The target is the iron donor protein CyaY.

Target sequence: MLEEKDFQRKADAAFEDLKKRLLVLGDEHGFDVEGEAGKLEILFEEPEEAKFVISPNTPVREIWISALSTSFKLSWNESRNAFVLEKTGEDLYGVISRVISQQLGAEVKV

Starting minibinder sequence: GNLYFLIVVQPASKTKPYDVLIVMMSDDGKYVDLVFKLDKNNKLLSSRALDYDGDELDLTKEEMIEHLKKVLPHVDKNSEEYKMIEIAIKELSN

Co-folded model of the target and the binder:
């Protein structure tokens, strides 16, 4: 289990990179990305209105995601050097790619 | 105890004419996510409880209310989230 400050550094780095990629993809695919202190929101108007939320939860060392009327919790996997959804083995980018692709009805790779 | 939560309101759309309230929580390492669908008149269409892996938990309405009441004192009383949680509690109590 990561120490709190190590989690925070890894989560901050992941969120910074994720936001940068999402801003580019949002311009291409027509969704908005908003972020404040430790939370990213992805806002869709088409094909229907939706909001995805991605937030680090430092005390439990997890990244929590709300998307498509469900939730995902990702924890740090040291051997993969990534936050991973244990149930599926997907990393953060894989989960976000999947839910965005489902929302848009088209393949979007983050 | 150690209570952590994330509350999300997903607004109604043209094809999904209902709001979704999602309350994700960890209470001393025990995970419960609550998902509510509410129509435009704030009537409860469905309520679900999910475990850490997203599998269905068999919680009663009273158990769901108990979880919501743990979270409510920590939520901004002026927020949409607070209002939606109060509506969910009222509807579960019917």
């Amino acid at each position: 289990m990561l120490e709190e400050k190590d989690f925070q550094r890894k989560a901050d780095a992941a969120f910074e990179d994720l936001k940068k990629r999402l801003l580019v993809l949002g311009d291409e695919h027509g969704f908005d990305v908003e972020g404040e202190a430790g939370k990213l929101e992805i806002l869709f108007e088409e094909p229907e209105e939706a909001k995805f939320v991605i937030s680090p939860n430092t005390p439990v060392r997890e990244i929590w995601i709300s998307a498509l009327s469900t939730s995902f919790k990702l924890s740090w996997n040291e051997s993969r050097n990534a936050f991973v959804l244990e149930k599926t083995g997907e990393d953060l980018y894989g989960v976000i790619s999947r839910v965005i692709s489902q929302q848009l009805g088209a393949e979007v790779k983050v | 105890g150690n209570l952590y939560f994330l509350i999300v309101v997903q607004p109604a759309s043209k094809t999904k004419p209902y709001d979704v309230l999602i309350v994700m929580m960890s209470d001393d390492g025990k995970y419960v996510d609550l998902v509510f669908k509410l129509d435009k008149n704030n009537k409860l269409l469905s309520s679900r409880a999910l475990d850490y892996d997203g599998d269905e938990l068999d919680l009663t309405k009273e158990e769901m209310i108990e979880h919501l009441k743990k979270v409510l004192p920590h939520v901004d009383k002026n927020s949409e989230e607070y209002k939606m949680i109060e509506i969910a509690i009222k509807e579960l109590s019917n």

All structures here are computed rather than measured, so every effect on binding is a prediction.

The first variant makes the swaps D33G and D55K in the starting design, which serves as the reference until a variant improves on it. Binder D33, in strand 3, hydrogen-bonds to target S71 and forms a salt bridge with K73, while loop residue D55 pairs with target K87. The calculation strongly disfavors the variant. Neither new residue holds a contact, and losing acidic partners for the target's lysines is the likely cost.

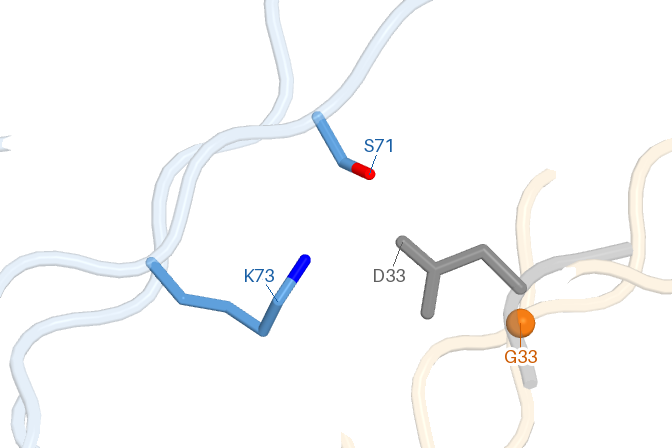
The D33G swap, with the old side chain in gray, the new residue in orange and target S71 and K73 in blue. These views use one predicted model apiece and draw its polar contacts as dashes; only those that persist from model to model count as bonds in the text.

Y31G removes a strand 3 tyrosine that hydrogen-bonds to target E62 and lies against E62, W64 and K73. This is predicted to weaken binding. Glycine reaches none of them, which suggests that the ring and its hydroxyl do useful work.

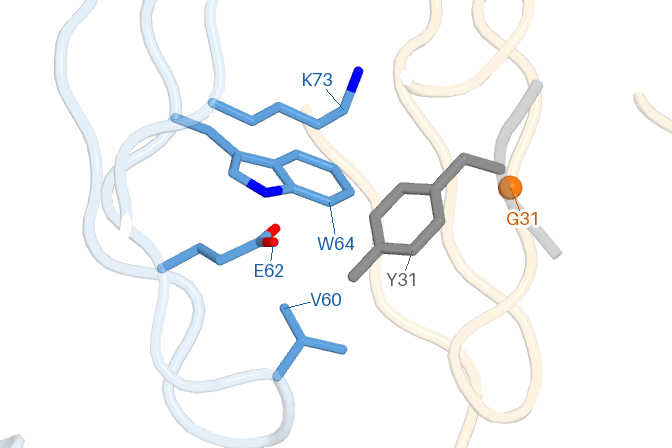
Y31G beside target V60, E62, W64 and K73.

Y4F and Q10Y alter strand 1, where Y4 rests on target P59 and V60, and Q10 only grazes K51 and S66 through S69. By the model, this variant is less likely to bind. F4 trades V60 for N57, and Y10 hydrogen-bonds to the target backbone at K51, S66 and A67. These added bonds leave the decline unexplained.

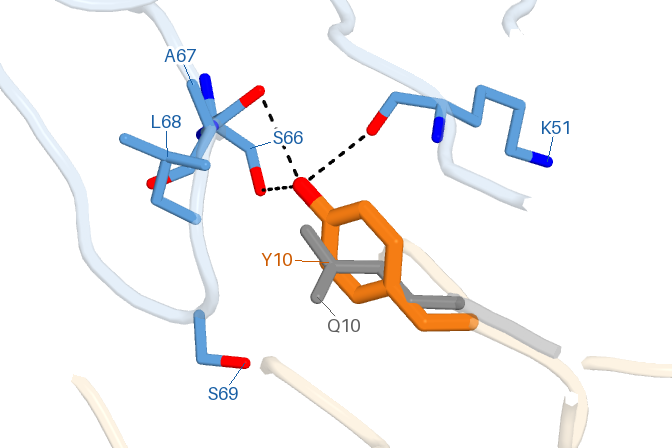
Q10Y with target K51 and S66 through S69.

Y4N replaces the same tyrosine over target P59 and V60, while K37F changes a strand 3 lysine with no lasting contact. The pair is predicted to be advantageous and becomes the reference. N4 sits against target N57 and P59, and F37 reaches S69. Either the compact polar residue or the new aromatic contact could be responsible.

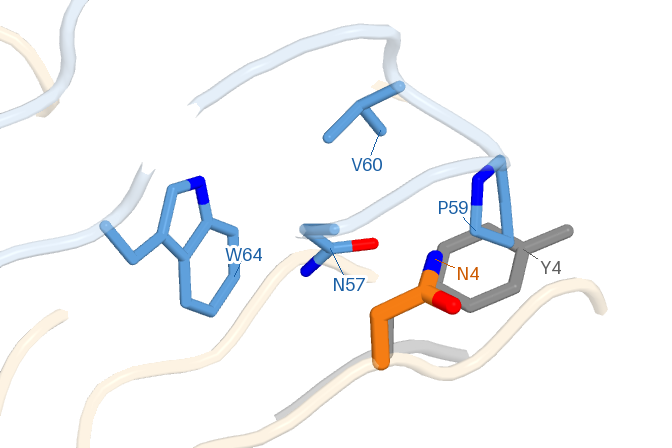
Y4N near target N57, P59, V60 and W64.

Y31K puts lysine in place of the tyrosine spanning target E62, W64 and K73. The predicted damage is large. K31 forms a salt bridge with E62 but loses the packing, so charge pairing appears a poor substitute for the ring.

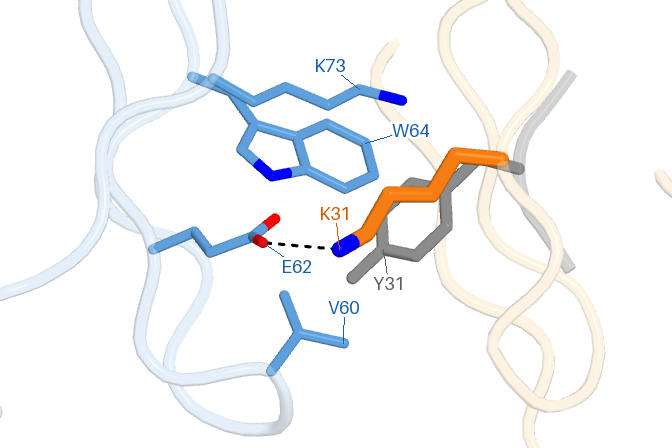
Y31K facing target V60, E62, W64 and K73.

Y52W enlarges a loop tyrosine that hydrogen-bonds to target E62 and leans on E62 and K73. The calculation disfavors it. W52 retains the hydrogen bond but packs against target E86 instead, perhaps because the indole does not fit the tyrosine's place.

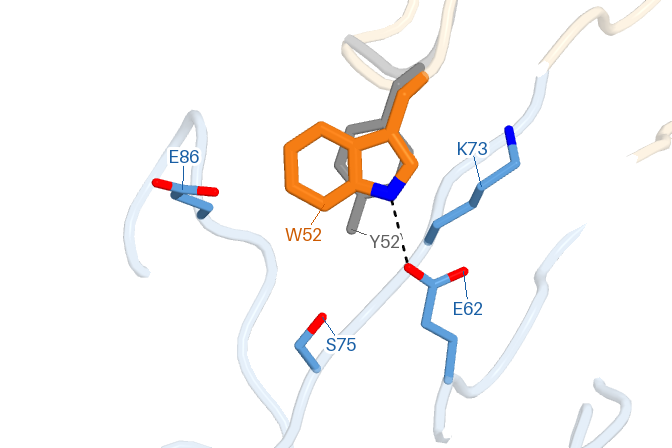
Y52W among target E62, K73, S75 and E86.

L6Q replaces the strand 1 leucine covering target V53, S55 and W64, and D55R reverses the charge paired with target K87. Binding is predicted to weaken. Q6 keeps only W64, and R55 brings a positive charge close to K87. Lost packing and repulsion are both plausible causes.

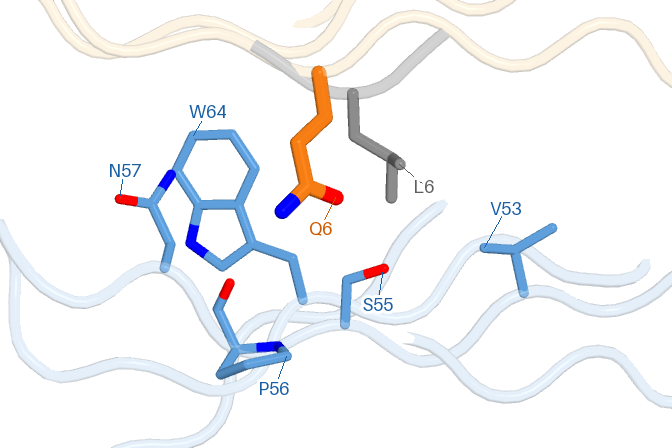
L6Q with target V53, S55, P56, N57 and W64.

V8Y introduces a ring where a strand 1 valine meets target V53 and S66. The model makes this variant much less likely to bind. Y8 touches the same residues, so the contacts offer no explanation, although tyrosine may be too bulky here.

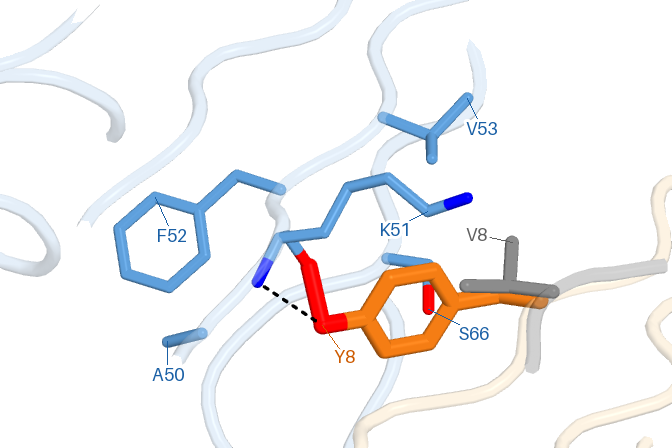
V8Y beside target A50 through V53, and S66.

M24S shortens the strand 2 methionine lying across target W64, S71 and K73, while D33A removes the carboxylate bonded to S71 and K73. Together they are predicted to be severely damaging. The binder can no longer be placed reliably on the target, possibly because one patch loses both its nonpolar cover and its charge partner.

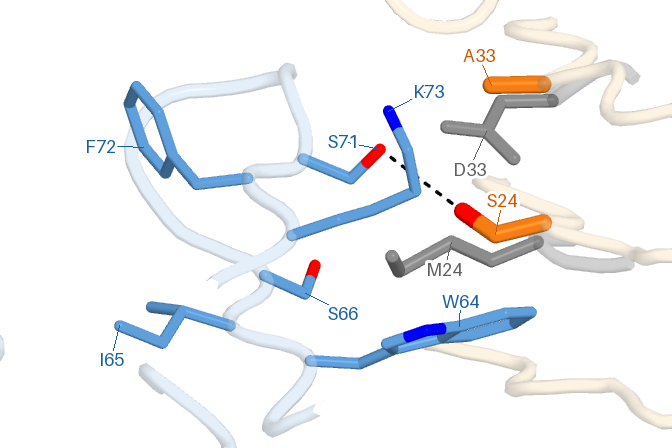
M24S and D33A with target W64 through S66 and S71 through K73.

N4W replaces the asparagine against target N57 and P59, and I22L changes a strand 2 residue touching target S69. This variant is heavily disfavored by the calculation. W4 keeps only P59, L22 moves to S66, and binder L6 loses target S55. The large indole may disturb the seating of strand 1, but its effect cannot be separated from that of I22L.

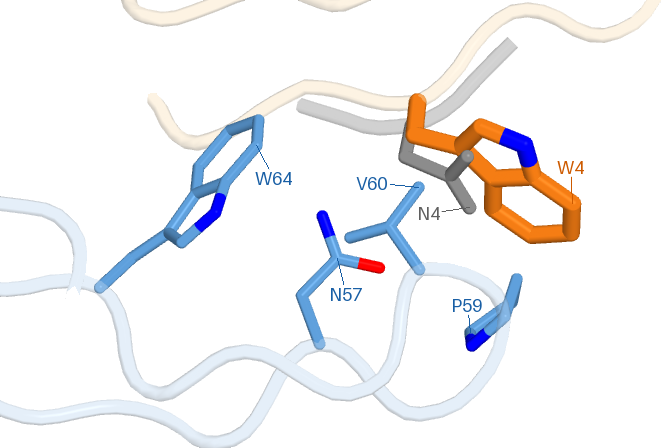
N4W near target N57, P59, V60 and W64.

I22T and S26A both fall in strand 2, where I22 contacts target S69 and S26 contacts W64. They are predicted to strengthen binding, and both enter the reference. T22 merely brushes target S66, A26 stays on W64, and binder R48 gains a hydrogen bond to the S69 backbone. Alanine may suit the indole better than serine does, or the smaller T22 may make room for R48.

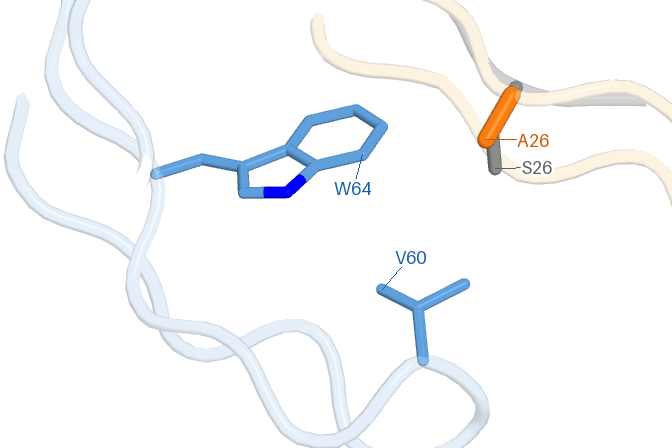
S26A with target V60 and W64.

L50K places a charge in strand 4, where leucine skims target T70 and S71. The swap is predicted to be damaging. K50 finds no stable partner, while binder D33 loses its bond to target S71 and F37 leaves S69. A positive charge may be unwelcome beside the strand carrying target K73.

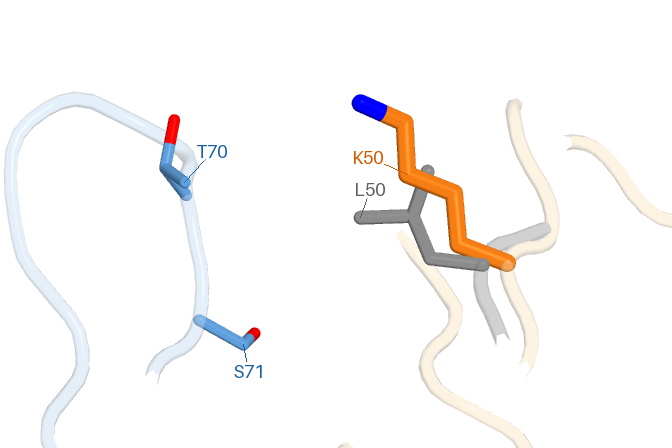
L50K beside target T70 and S71.

L50I changes that lightly engaged leucine, and Y52K replaces the tyrosine on target E62 and K73. The combination is predicted to be tolerated, without gain, so the reference stands. I50 grazes target T70, K52 forms a salt bridge with E62, and binder Y31 slips off W64. The new charge pair may offset the lost packing.

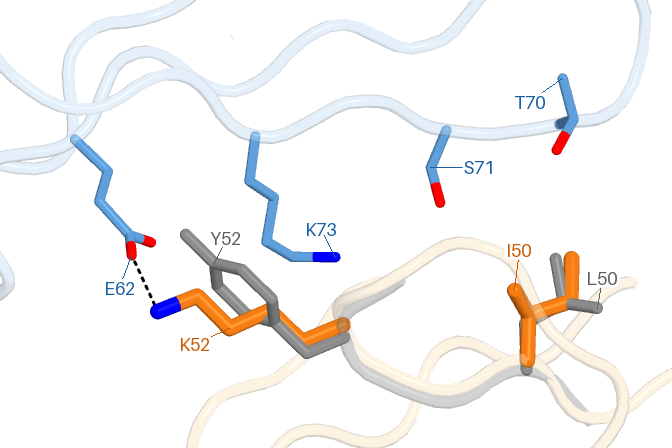
Y52K and L50I with target E62, T70, S71 and K73.

S13T alters a loop serine against target E49, while L50S trims the leucine near target T70 and S71. Predicted binding is essentially unchanged, and neither swap is kept. T13 still meets E49, and S50 has no steady partner. Binder D33 and F37 lose the same contacts as with L50K, so those losses alone probably do not explain the lysine's penalty.

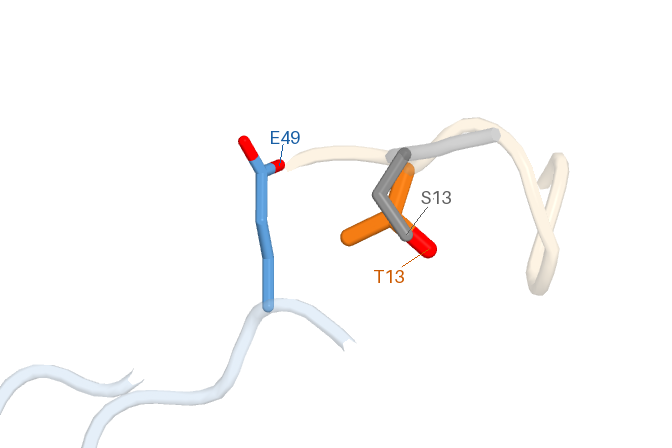
S13T next to target E49.

V9K changes a strand 1 residue whose backbone hydrogen-bonds to target K51, and K16H replaces a loop lysine salt-bridged to target E48. Binding is predicted to weaken sharply. The backbone bond survives, and H16 still touches E48 without the salt bridge. That loss could contribute, as could a new positive charge near K51.

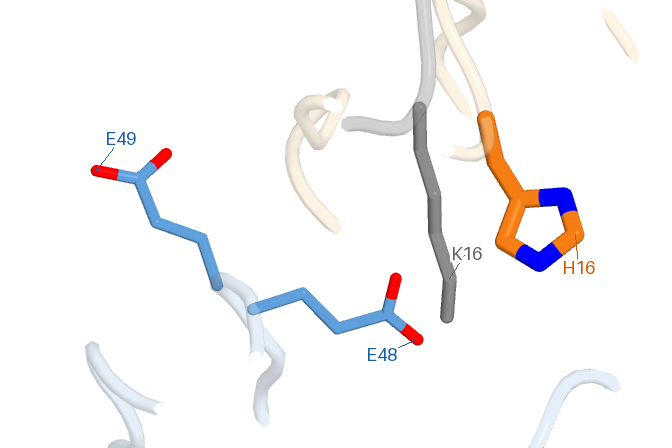
K16H with target E48 and E49.

Q10D shortens and acidifies a strand 1 glutamine that now rests on target A50. The calculation favors it, and it joins the reference. D10 contacts A50 and K51 and hydrogen-bonds to the K51 backbone. Binder S13 and T15 gain hydrogen bonds to target E49, while T15 and K16 give up polar links to E48. The shorter side chain seems to secure the edge of the target strand and let the adjoining binder loop resettle.

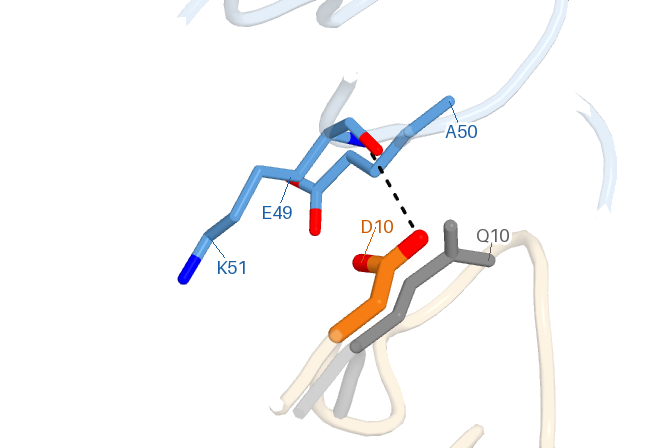
Q10D beside target E49, A50 and K51.

L6V shortens the leucine spanning target V53, S55 and W64. By the model, binding becomes less likely. V6 reaches only W64, and binder N4, V8 and M24 also lose contacts, suggesting that this position needs reach as well as hydrophobicity.

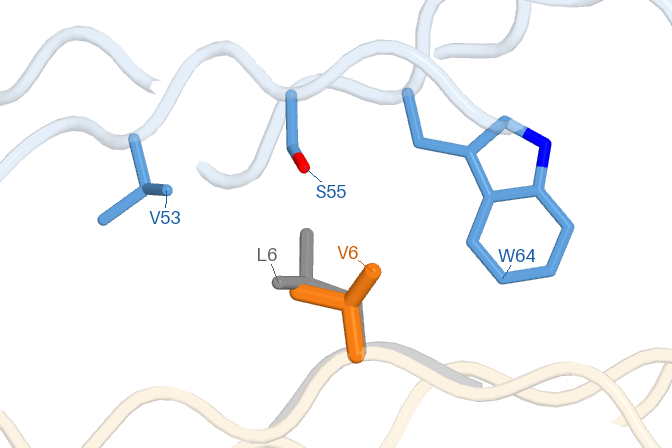
L6V facing target V53, S55 and W64.

D10Q removes the aspartate bonded to the target K51 backbone, and Y52K replaces the tyrosine on target E62 and K73. The pair is disfavored by the calculation. Q10 keeps only A50 and the binder loop loses its hydrogen bonds to E49, although K16 regains E48 and K52 pairs with E62. Since Y52K is tolerated alongside L50I, the reversion is the likelier cause.

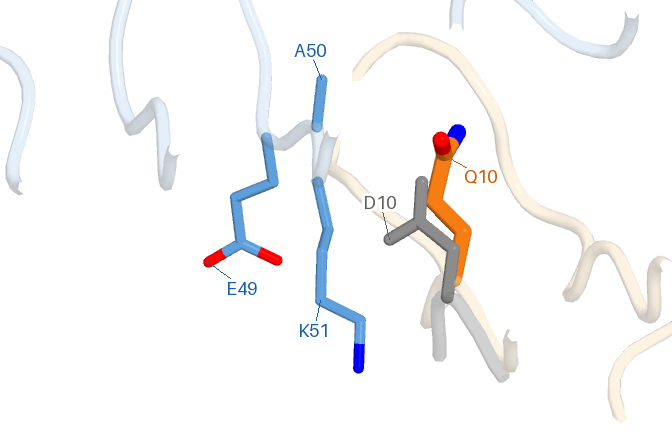
D10Q with target E49, A50 and K51.

L6I reshapes the leucine on target V53, S55 and W64, while R48V removes the strand 4 arginine bonded to the target S69 backbone. The swaps are predicted to be highly damaging. I6 retains only W64, and V48 holds no contact. As with valine at position 6, branching near the backbone may fit poorly, and the lost arginine bond may add to the cost.

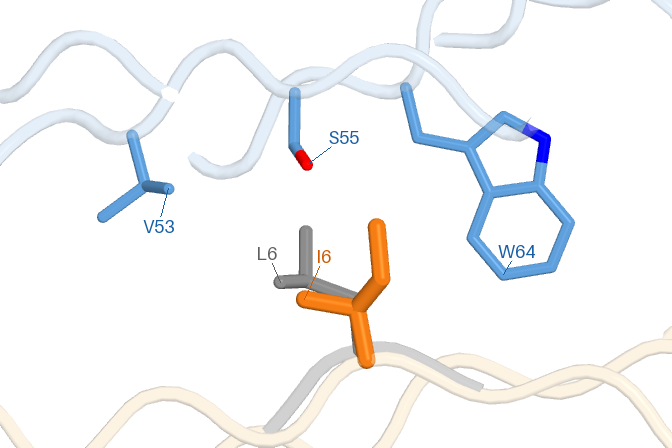
L6I against target V53, S55 and W64.

The best design carries Y4N, Q10D, I22T, S26A and K37F. The calculation favors it far above the starting design, and its interface is modeled with confidence.

Final sequence: GNLNFLIVVDPASKTKPYDVLTVMMADDGKYVDLVFFLDKNNKLLSSRALDYDGDELDLTKEEMIEHLKKVLPHVDKNSEEYKMIEIAIKELSN

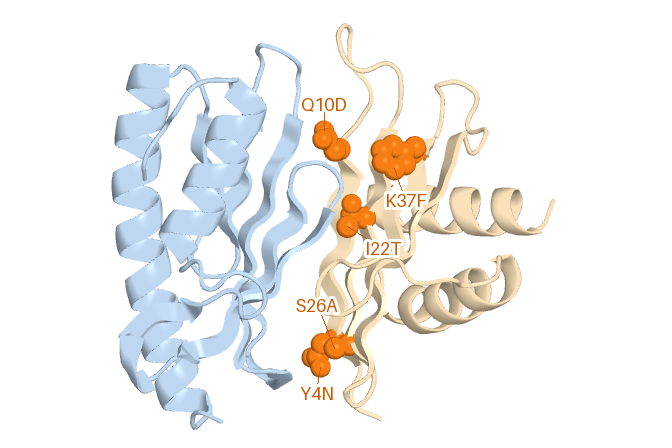
The final complex, with the target in pale blue, the binder in pale orange and side chains that differ from the start as orange spheres.

Against CyaY, the predictions favor a binder sheet that covers target V53 and W64 with closely fitted, largely nonpolar side chains: leucine at position 6, a small valine at 8, methionine at 24 and tyrosine at 31, whose hydroxyl can also reach target E62. Around this patch they favor acidic residues, with D33 and D55 opposite target K73 and K87, and D10 joining the V9 backbone in bonding to target K51. Binder R48 bonds to the target S69 backbone, and position 52 supplies a partner for target E62, either tyrosine or, in one pairing, lysine. N4 with F37, and T22 with A26, are supported only as pairs.

The predictions argue against removing the ring at binder position 31, placing larger aromatics at 8 or 52, shortening the leucine at 6, or putting lysine at 50. Combined swaps also caution against positive charge at 9 or 55, tryptophan at 4, isoleucine or glutamine at 6, and stripping back M24 and D33.